The target is the ATP-dependent Clp protease adapter ClpS from the Rhizobium/Agrobacterium group.

Target sequence: MANQVGLKQQTATKPKVERPKLYKVLLHNDDYTPREFVVLVLKVVFRMGEEASQKVMITAHRMGSCVVVVCPKDVAETKVTEAMDLAKDAEFPLMFTAEPEE

Starting nanobody, numbered sequentially: QVQLVESGGGLVQAGDSLRLACAASGITVNDYTMGWFRQAPGKEREYIARIIRLIDRAYYADSVKGRYTISRDNAKNTAYLQMNSLKPEDTANYYCAAAGPGKYGKLEESYDYWGQGTQVTVSS

Computed backbone of the complex, before any changes:
């Protein structure tokens, strides 16, 4: 009777999918960048809606920083670069960072 | 490949207005910081204005501030320079340029693509 074990096709040999570590993208407050520009960056680079962008900007103002998004490392670093390039284009010192979530 | 083609130059009198156009192909103007520079005879090329990629934020050299307005029309893939209250000192060859992200837009070295120029002559 050769067919019993073969029915459970090698799912046991399927490796566990290793998920990339997740990173927090943080917006940091500064006293020079206009609030309207911060909101614009959140909308354009992070595709956030108006209300969510305002809340993130206000939180960063009050608390010194705010988490914008949690995503895989490569995505987080790309978003930080895009946001900081736009700030550099506009000559503002606006800062975003990516930190491991765990 | 990438081309920037300026138009709208010509001979005008002091106090007149002109609008220069910079039609782009091979790039999307909204993805680039678009700049205008000018070069008078015997002088180095000077920065005039730029409009920041993705947003409607513009910057101007002091010599033209209040008289010039830069804009872009994404549907026509074209940048514009509206020049008002022209002076003989504005006589120059005017160049359009495009820079990628994260560049210092006053520096001509920051611009990857350049047009051939359009002459503006302002007589007194």
């Amino acid at each position: 009777m050769a067919n019993q074990v073969g029915l459970k096709q090698q799912t046991a040999t399927k490796p566990k999918v290793e998920r990339p570590k997740l990173y927090k993208v943080l917006l940091h407050n500064d006293d020079y960048t206009p609030r309207e520009f911060v909101v614009l960056v959140l909308k354009v680079v992070f595709r956030m809606g108006e209300e969510a962008s305002q809340k993130v900007m206000i939180t960063a103002h009050r608390m010194g920083s705010c988490v914008v998004v949690v995503c895989p490392k490569d995505v987080a670093e790309t978003k930080v670069t895009e946001a900081m390039d736009l700030a550099k284009d506009a000559e503002f010192p606006l800062m975003f960072t990516a930190e491991p979530e765990e | 490949q990438v081309q920037l083609v300026e138009s709208g130059g010509g001979l005008v009198q002091a106090g007149d207005s002109l609008r220069l156009a910079c039609a782009a192909s091979g790039i999307t103007v909204n993805d680039y910081t678009m700049g205008w520079f000018r070069q008078a005879p015997g002088k180095e090329r000077e920065y005039i204005a730029r409009i920041i990629r993705l947003i409607d934020r513009a910057y101007y050299a002091d010599s033209v501030k209040g008289r010039y307005t830069i804009s872009r029309d994404n549907a026509k893939n074209t940048a514009y320079l509206q020049m008002n209250s022209l002076k003989p000192e504005d006589t120059a060859n005017y160049y359009c340029a495009a820079a990628g992200p994260g560049k210092y837009g006053k520096l001509e070295e920051s611009y990857d693509y350049w047009g051939q120029g359009t002459q503006v002559t302002v007589s007194s």

All structures here are computer-generated, and their effects on binding are predicted rather than measured.

## Positions 59, 102 and 104

What comes of changing the binder's tyrosine 59 to phenylalanine, glycine 102 to alanine and tyrosine 104 to leucine? Predicted binding is about the same, so the starting design remains the current lead.

Phe59 gives up a hydrogen bond to the target's Ala90 backbone but lies against Ala90 and Glu91. Ala102 keeps a backbone hydrogen bond to target Asp89, loses one to Lys88, and replaces binder Pro101 against target Asp85. Position 104 makes no lasting contact either way.

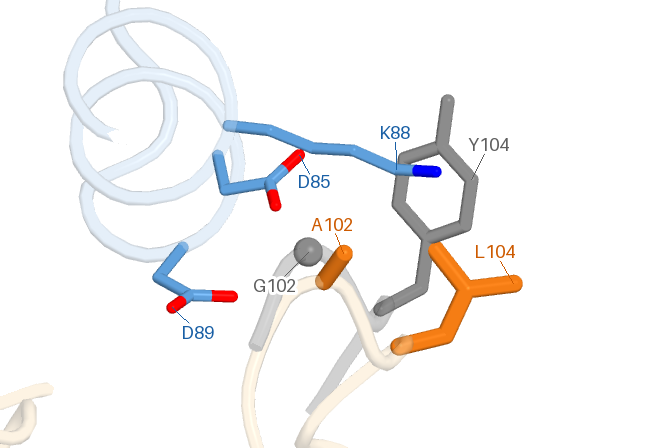
Glycine 102 to alanine and tyrosine 104 to leucine, with old side chains gray, new ones orange, and target Asp85, Lys88 and Asp89 blue. In every panel, a dashed line is a polar contact in that particular model; the text counts only contacts that most of the models share.

## Position 102

How does glycine 102 to glutamate fare alone? It ranks far lower. The glycine's backbone bonds to target Lys88 and Asp89, whereas the variant cannot be placed reliably. A larger, negative side chain probably fits poorly beside the target's acidic Asp85 and Asp89.

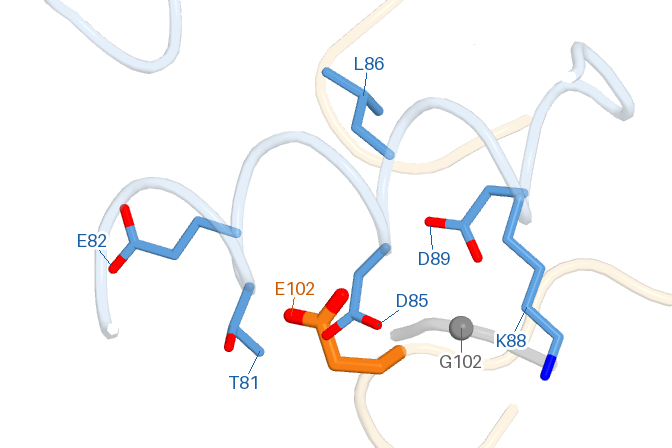
Glycine 102 to glutamate, overlaid on the earlier pose near target Asp85, Lys88 and Asp89.

## Positions 55, 102 and 104

What about isoleucine 55 to phenylalanine, glycine 102 to tyrosine and tyrosine 104 to aspartate? Predicted binding is much weaker, and the nanobody sits differently.

Position 55 moves from target Phe37 to Leu40, Val44 and Leu86. Tyr102 loses the glycine's hydrogen bonds and meets target Met48 and Gly49, while Asp104 finds no stable partner. The original arrangement may lack room for the added rings.

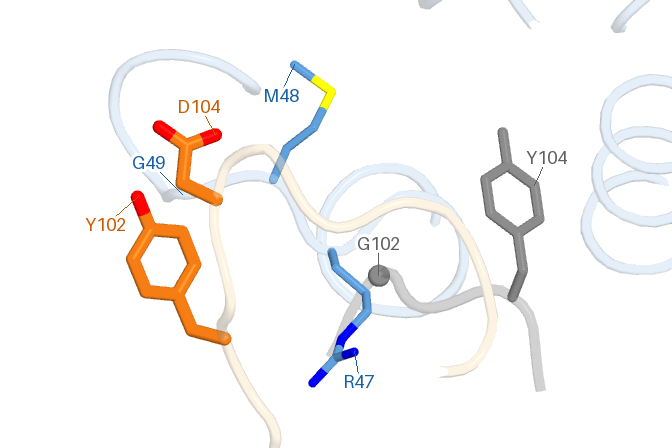
Glycine 102 to tyrosine and tyrosine 104 to aspartate, with the old binder overlaid on the new pose near target Arg47, Met48 and Gly49.

## Positions 29, 55 and 57

Where do valine 29 to isoleucine, isoleucine 55 to valine and arginine 57 to phenylalanine take the design? It comes out ahead in the prediction and becomes the current lead.

Arg57 rests only on target Phe92, but Phe57 also reaches Glu36, Phe37 and Leu40. Val55 shifts from target Phe37 to Leu40, binder Arg53 gains target Leu86, and position 29 stays off the interface. A ring plausibly suits this largely hydrophobic patch, though the edits are not tested separately.

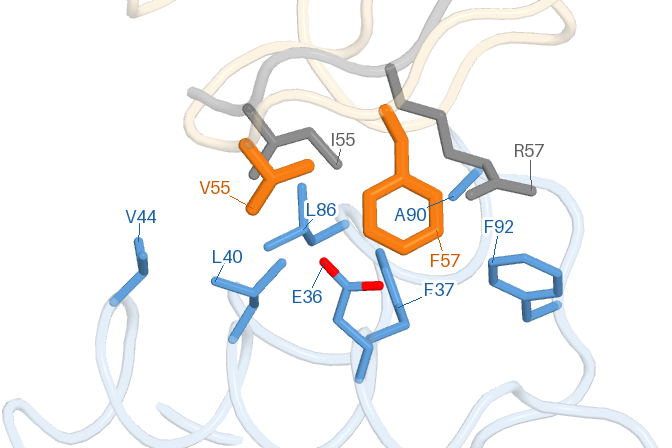
Arginine 57 to phenylalanine and isoleucine 55 to valine, with target Glu36, Phe37, Leu40 and Phe92.

## Position 54

Does leucine 54 to lysine help or hurt? The edit is expected to reduce affinity and is set aside. Leucine touches target Val44, while lysine touches Leu86 instead, perhaps a poor exchange for a fully nonpolar contact.

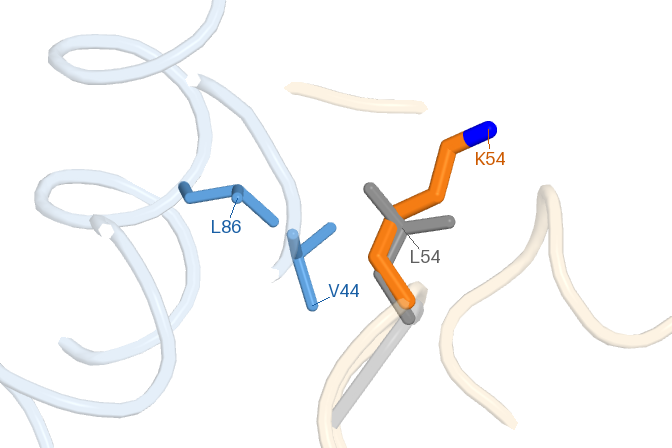
Leucine 54 to lysine beside target Val44 and Leu86.

## Positions 54, 101 and 111

What if leucine 54 to lysine comes with proline 101 to lysine and tyrosine 111 to phenylalanine? Predicted binding is stronger, and all three edits carry forward.

Lys54 again trades target Val44 for Leu86. Lys101 keeps proline's contact with target Asp85 and adds a salt bridge to it, while position 111 has no steady partner. Binder Val55, Phe57 and Tyr59 gain target Val44, Pro34 and Phe92, respectively, although backbone bonds from binder Gly102 to target Lys88 and binder Lys103 to target Asp89 disappear. Since Lys54 alone ranks lower, its companions probably supply the gain, perhaps through the salt bridge.

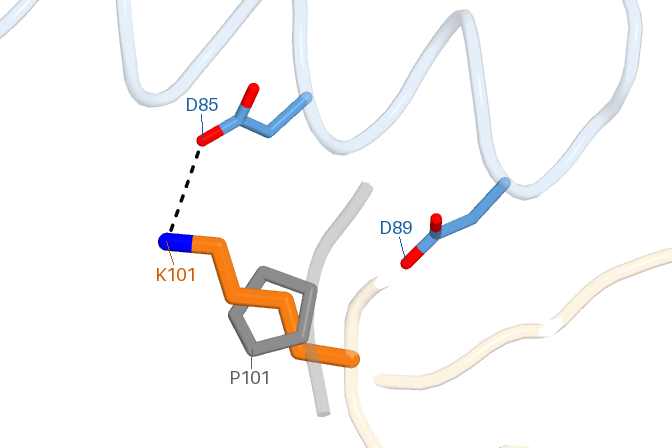
Proline 101 to lysine beside target Asp85 and Asp89.

## Position 50

What does arginine 50 to glutamine do? It makes a poorer predicted binder than the current lead. Arginine forms a salt bridge with target Glu91, and the shorter, neutral glutamine holds no lasting contact. Positive charge may be useful near this acidic residue.

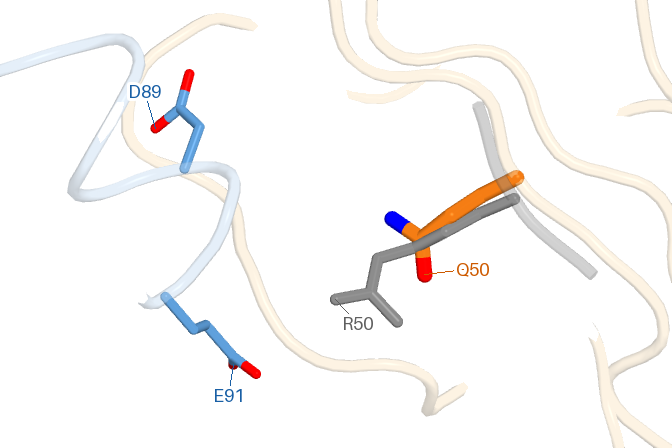
Arginine 50 to glutamine near target Asp89 and Glu91.

## Position 59

How does tyrosine 59 to phenylalanine do by itself? The design ranks higher and becomes the current lead.

Removing the hydroxyl costs the hydrogen bond to the target's Ala90 backbone, but the ring stays against Ala90 and Phe92. The bond may not repay the cost of taking a hydroxyl out of water. In the first design, the accompanying edits or different surroundings may mask this benefit.

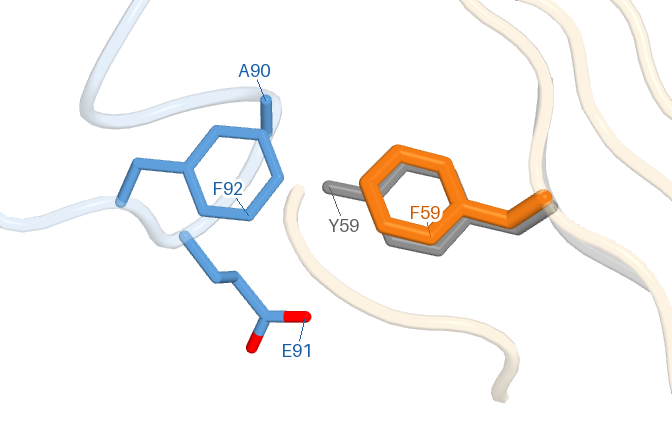
Tyrosine 59 to phenylalanine with target Ala90, Glu91 and Phe92.

## Positions 50, 57 and 107

What follows from arginine 50 to lysine, phenylalanine 57 to tyrosine and leucine 107 to serine? Together they are expected to enhance affinity, and they join the current lead.

Lys50 loses the salt bridge and only grazes target Asp89 and Glu91. Tyr57 retains target Pro34, Phe37, Leu40 and Phe92 but leaves Glu36. Position 107 stays off the interface, and binder Ile52 loses target Asp89. These contacts do not explain the gain, though lysine, unlike glutamine, preserves the charge at 50.

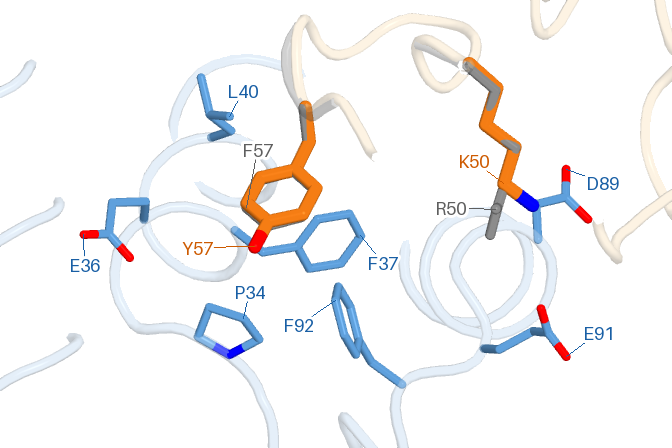
Phenylalanine 57 to tyrosine and arginine 50 to lysine, with target Pro34, Phe37, Leu40, Glu91 and Phe92.

## Position 105

Does glycine 105 to serine make a difference? Predicted binding is weaker, so glycine stays. Its faint touch on target Glu91 vanishes, while binder Ile52 regains target Asp89. Such small shifts explain little, but the loop may rely on glycine's flexibility.

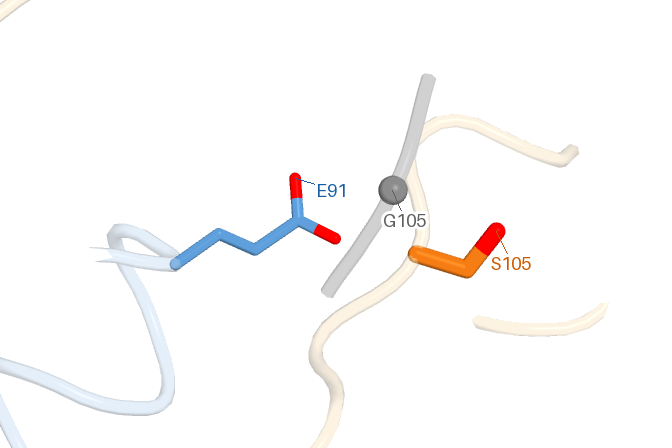
Glycine 105 to serine near target Glu91.

## Positions 55, 57 and 105

How do valine 55 to alanine, tyrosine 57 to phenylalanine and glycine 105 to leucine fare? The design falls far behind the current lead in the prediction.

Ala55 keeps target Leu40 but loses Val44, and Phe57 swaps target Pro34 for Glu36. Leu105's backbone bonds to target Glu91, and binder Lys50 and Lys103 gain hydrogen bonds to target Asp89. However, the binder's Lys101 salt bridge breaks, and its Lys54 and Tyr104 leave target Leu86 and Asp89, respectively. The new bonds apparently cannot offset these losses.

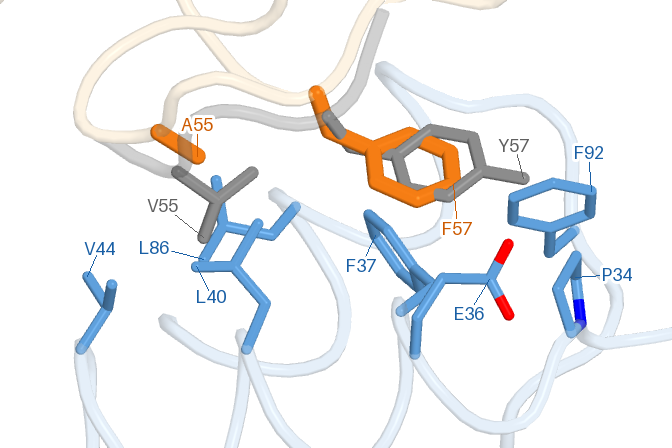
Tyrosine 57 to phenylalanine and valine 55 to alanine, with target Pro34, Glu36, Leu40 and Val44.

## Positions 53, 57 and 59

What about arginine 53 to glutamine, tyrosine 57 to leucine and phenylalanine 59 to tryptophan? This is a much poorer predicted binder, with no dependable placement.

In the current lead, Arg53 lies on target Leu86 and pairs with Asp89, while the two rings cover the hydrophobic surface around target Phe92. Lost charge, a lost ring at 57 or extra bulk at 59 could each contribute.

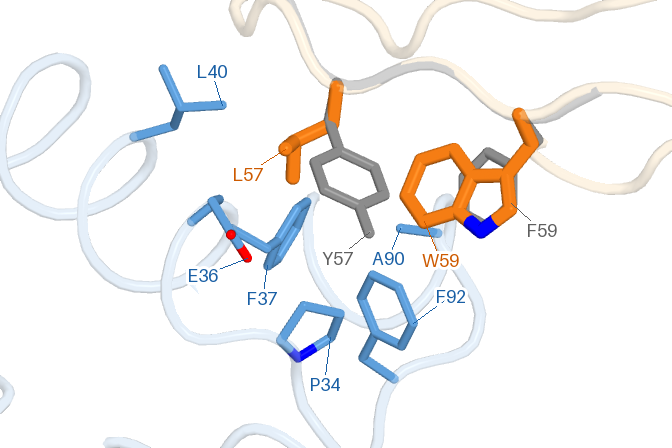
Tyrosine 57 to leucine and phenylalanine 59 to tryptophan, overlaid on the earlier pose near target Phe37, Ala90 and Phe92.

## Positions 53, 59 and 105

Where do arginine 53 to asparagine, phenylalanine 59 to leucine and glycine 105 to asparagine leave the design? It ranks far below the current lead.

Asn53 offers target Asp89 a hydrogen bond in place of a salt bridge and loses Leu86. Leu59 and Asn105 keep their predecessors' contacts. Binder Lys50, Ile52 and Lys103 engage target Asp89, but binder Lys54 and Lys101 let go of target Leu86 and Asp85. Losing the charge pairs is a plausible cause.

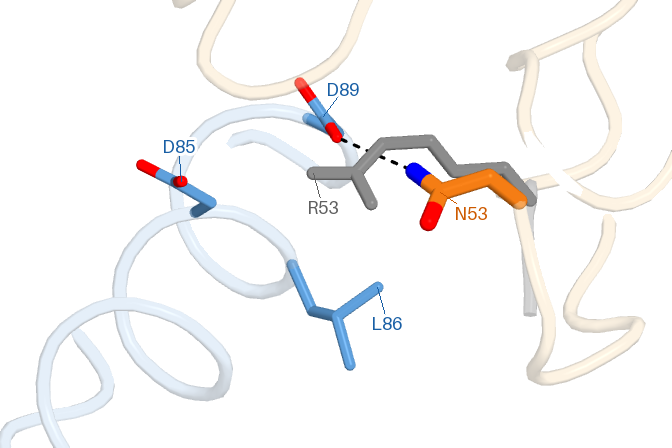
Arginine 53 to asparagine beside target Asp85, Leu86 and Asp89.

## Positions 57, 59 and 102

What happens with tyrosine 57 to methionine, phenylalanine 59 to isoleucine and glycine 102 to lysine? Predicted binding is far weaker, and none is kept.

Met57 touches only target Glu36 and Phe37, and Ile59 loses target Ala90. Lys102 takes over the salt bridge to target Asp85 from binder Lys101, and binder Lys106 pairs with target Glu91. Salt bridges seem unable to make up for the missing rings and glycine.

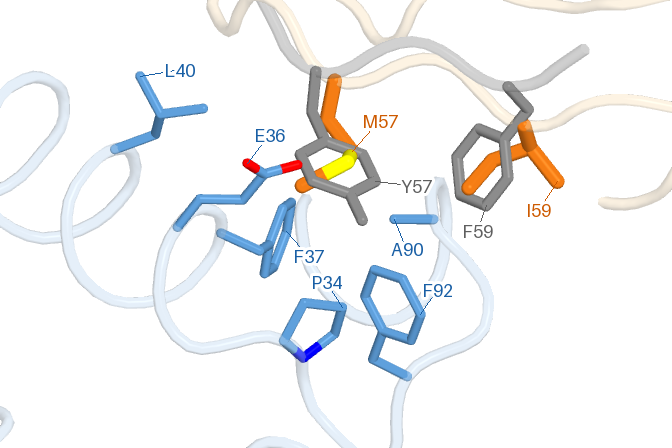
Tyrosine 57 to methionine and phenylalanine 59 to isoleucine, with target Glu36, Phe37, Ala90 and Phe92.

## Positions 57, 102 and 105

What if tyrosine 57 to methionine comes with glycine 102 to aspartate and glycine 105 to asparagine? The combination is expected to reduce affinity sharply, so the current lead stands.

Met57 again loses target Pro34, Leu40 and Phe92, while Asn105, like glycine, only brushes target Glu91. Asp102 gives up the backbone bond to target Asp89 and brings negative charge near Asp85, which loses binder Lys101. Repulsion probably compounds the thinner packing.

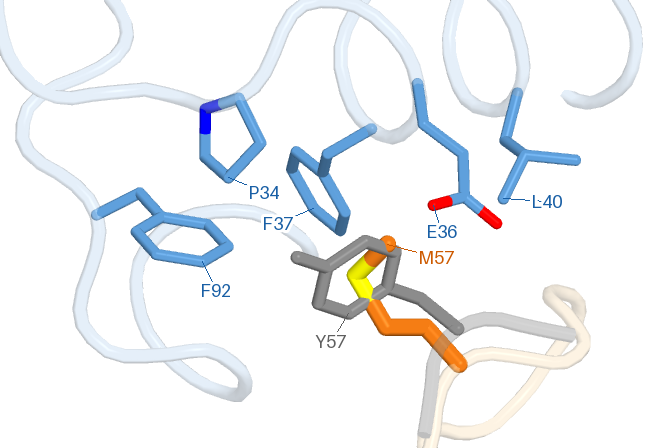
Tyrosine 57 to methionine with target Pro34, Glu36, Phe37, Leu40 and Phe92.

## Positions 53, 57 and 104

How do arginine 53 to glycine, tyrosine 57 to glutamine and tyrosine 104 to isoleucine compare? The design ranks far lower and is dropped.

Its placement is too uncertain to read contacts from. The edits remove the arginine paired with target Asp89, the ring on the hydrophobic patch, and the tyrosine that now rests on target Asp89 and Glu91. Any of these could matter.

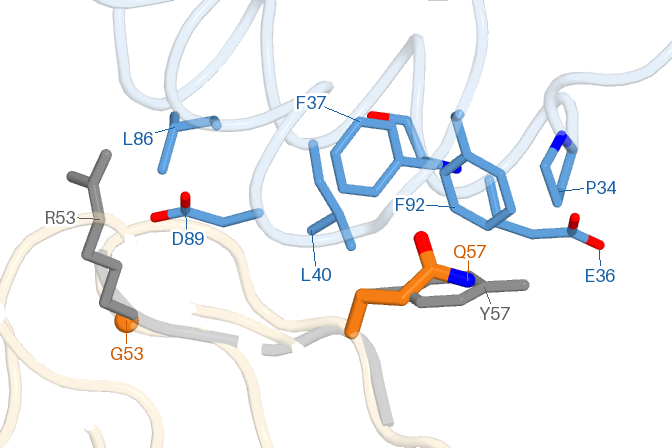
Tyrosine 57 to glutamine and arginine 53 to glycine, overlaid on the earlier pose near target Phe37, Leu86, Asp89 and Phe92.

## What ClpS asks of a binder

The best design is the one that introduces Lys50, Tyr57 and Ser107, carrying forward Ile29, Lys54, Val55, Phe59, Lys101 and Phe111. Its predicted binding is far stronger than the starting nanobody's, and its interface is modelled with confidence.

Final sequence: QVQLVESGGGLVQAGDSLRLACAASGITINDYTMGWFRQAPGKEREYIAKIIRKVDYAFYADSVKGRYTISRDNAKNTAYLQMNSLKPEDTANYYCAAAGKGKYGKSEESFDYWGQGTQVTVSS

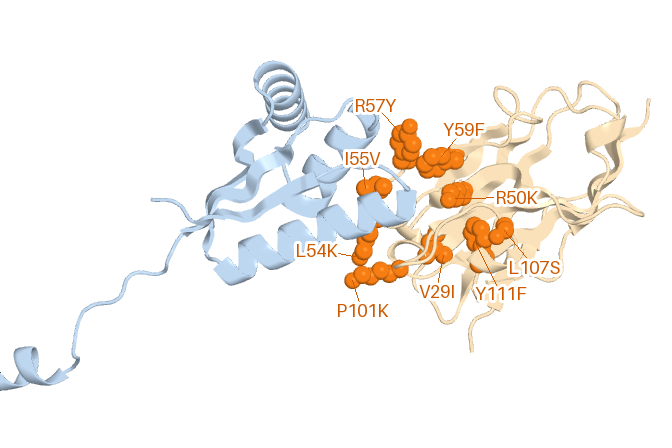
The final complex, with the target pale blue, the binder pale orange and side chains that differ from the start as orange spheres.

In the binder's CDR2 loop, the predictions favor an aromatic ring at 57 over target Pro34, Phe37, Leu40 and Phe92, phenylalanine at 59 against target Ala90 and Phe92, and valine at 55 on target Leu40 and Val44. They favor positive charge facing the target's acids: Arg53 for Asp89, Lys101 for Asp85, and probably a basic residue at 50 near Glu91. In CDR3, they favor a very small residue at 102, whose backbone bonds to target Asp89, and glycine at 105, with Tyr104 retained against target Asp89 and Glu91.

They disfavor bulky or charged residues at 102, nonaromatic ones at 57 and the loss of Arg53, although much of that evidence comes from combined edits. An added hydrogen bond or salt bridge does not by itself signal stronger predicted binding.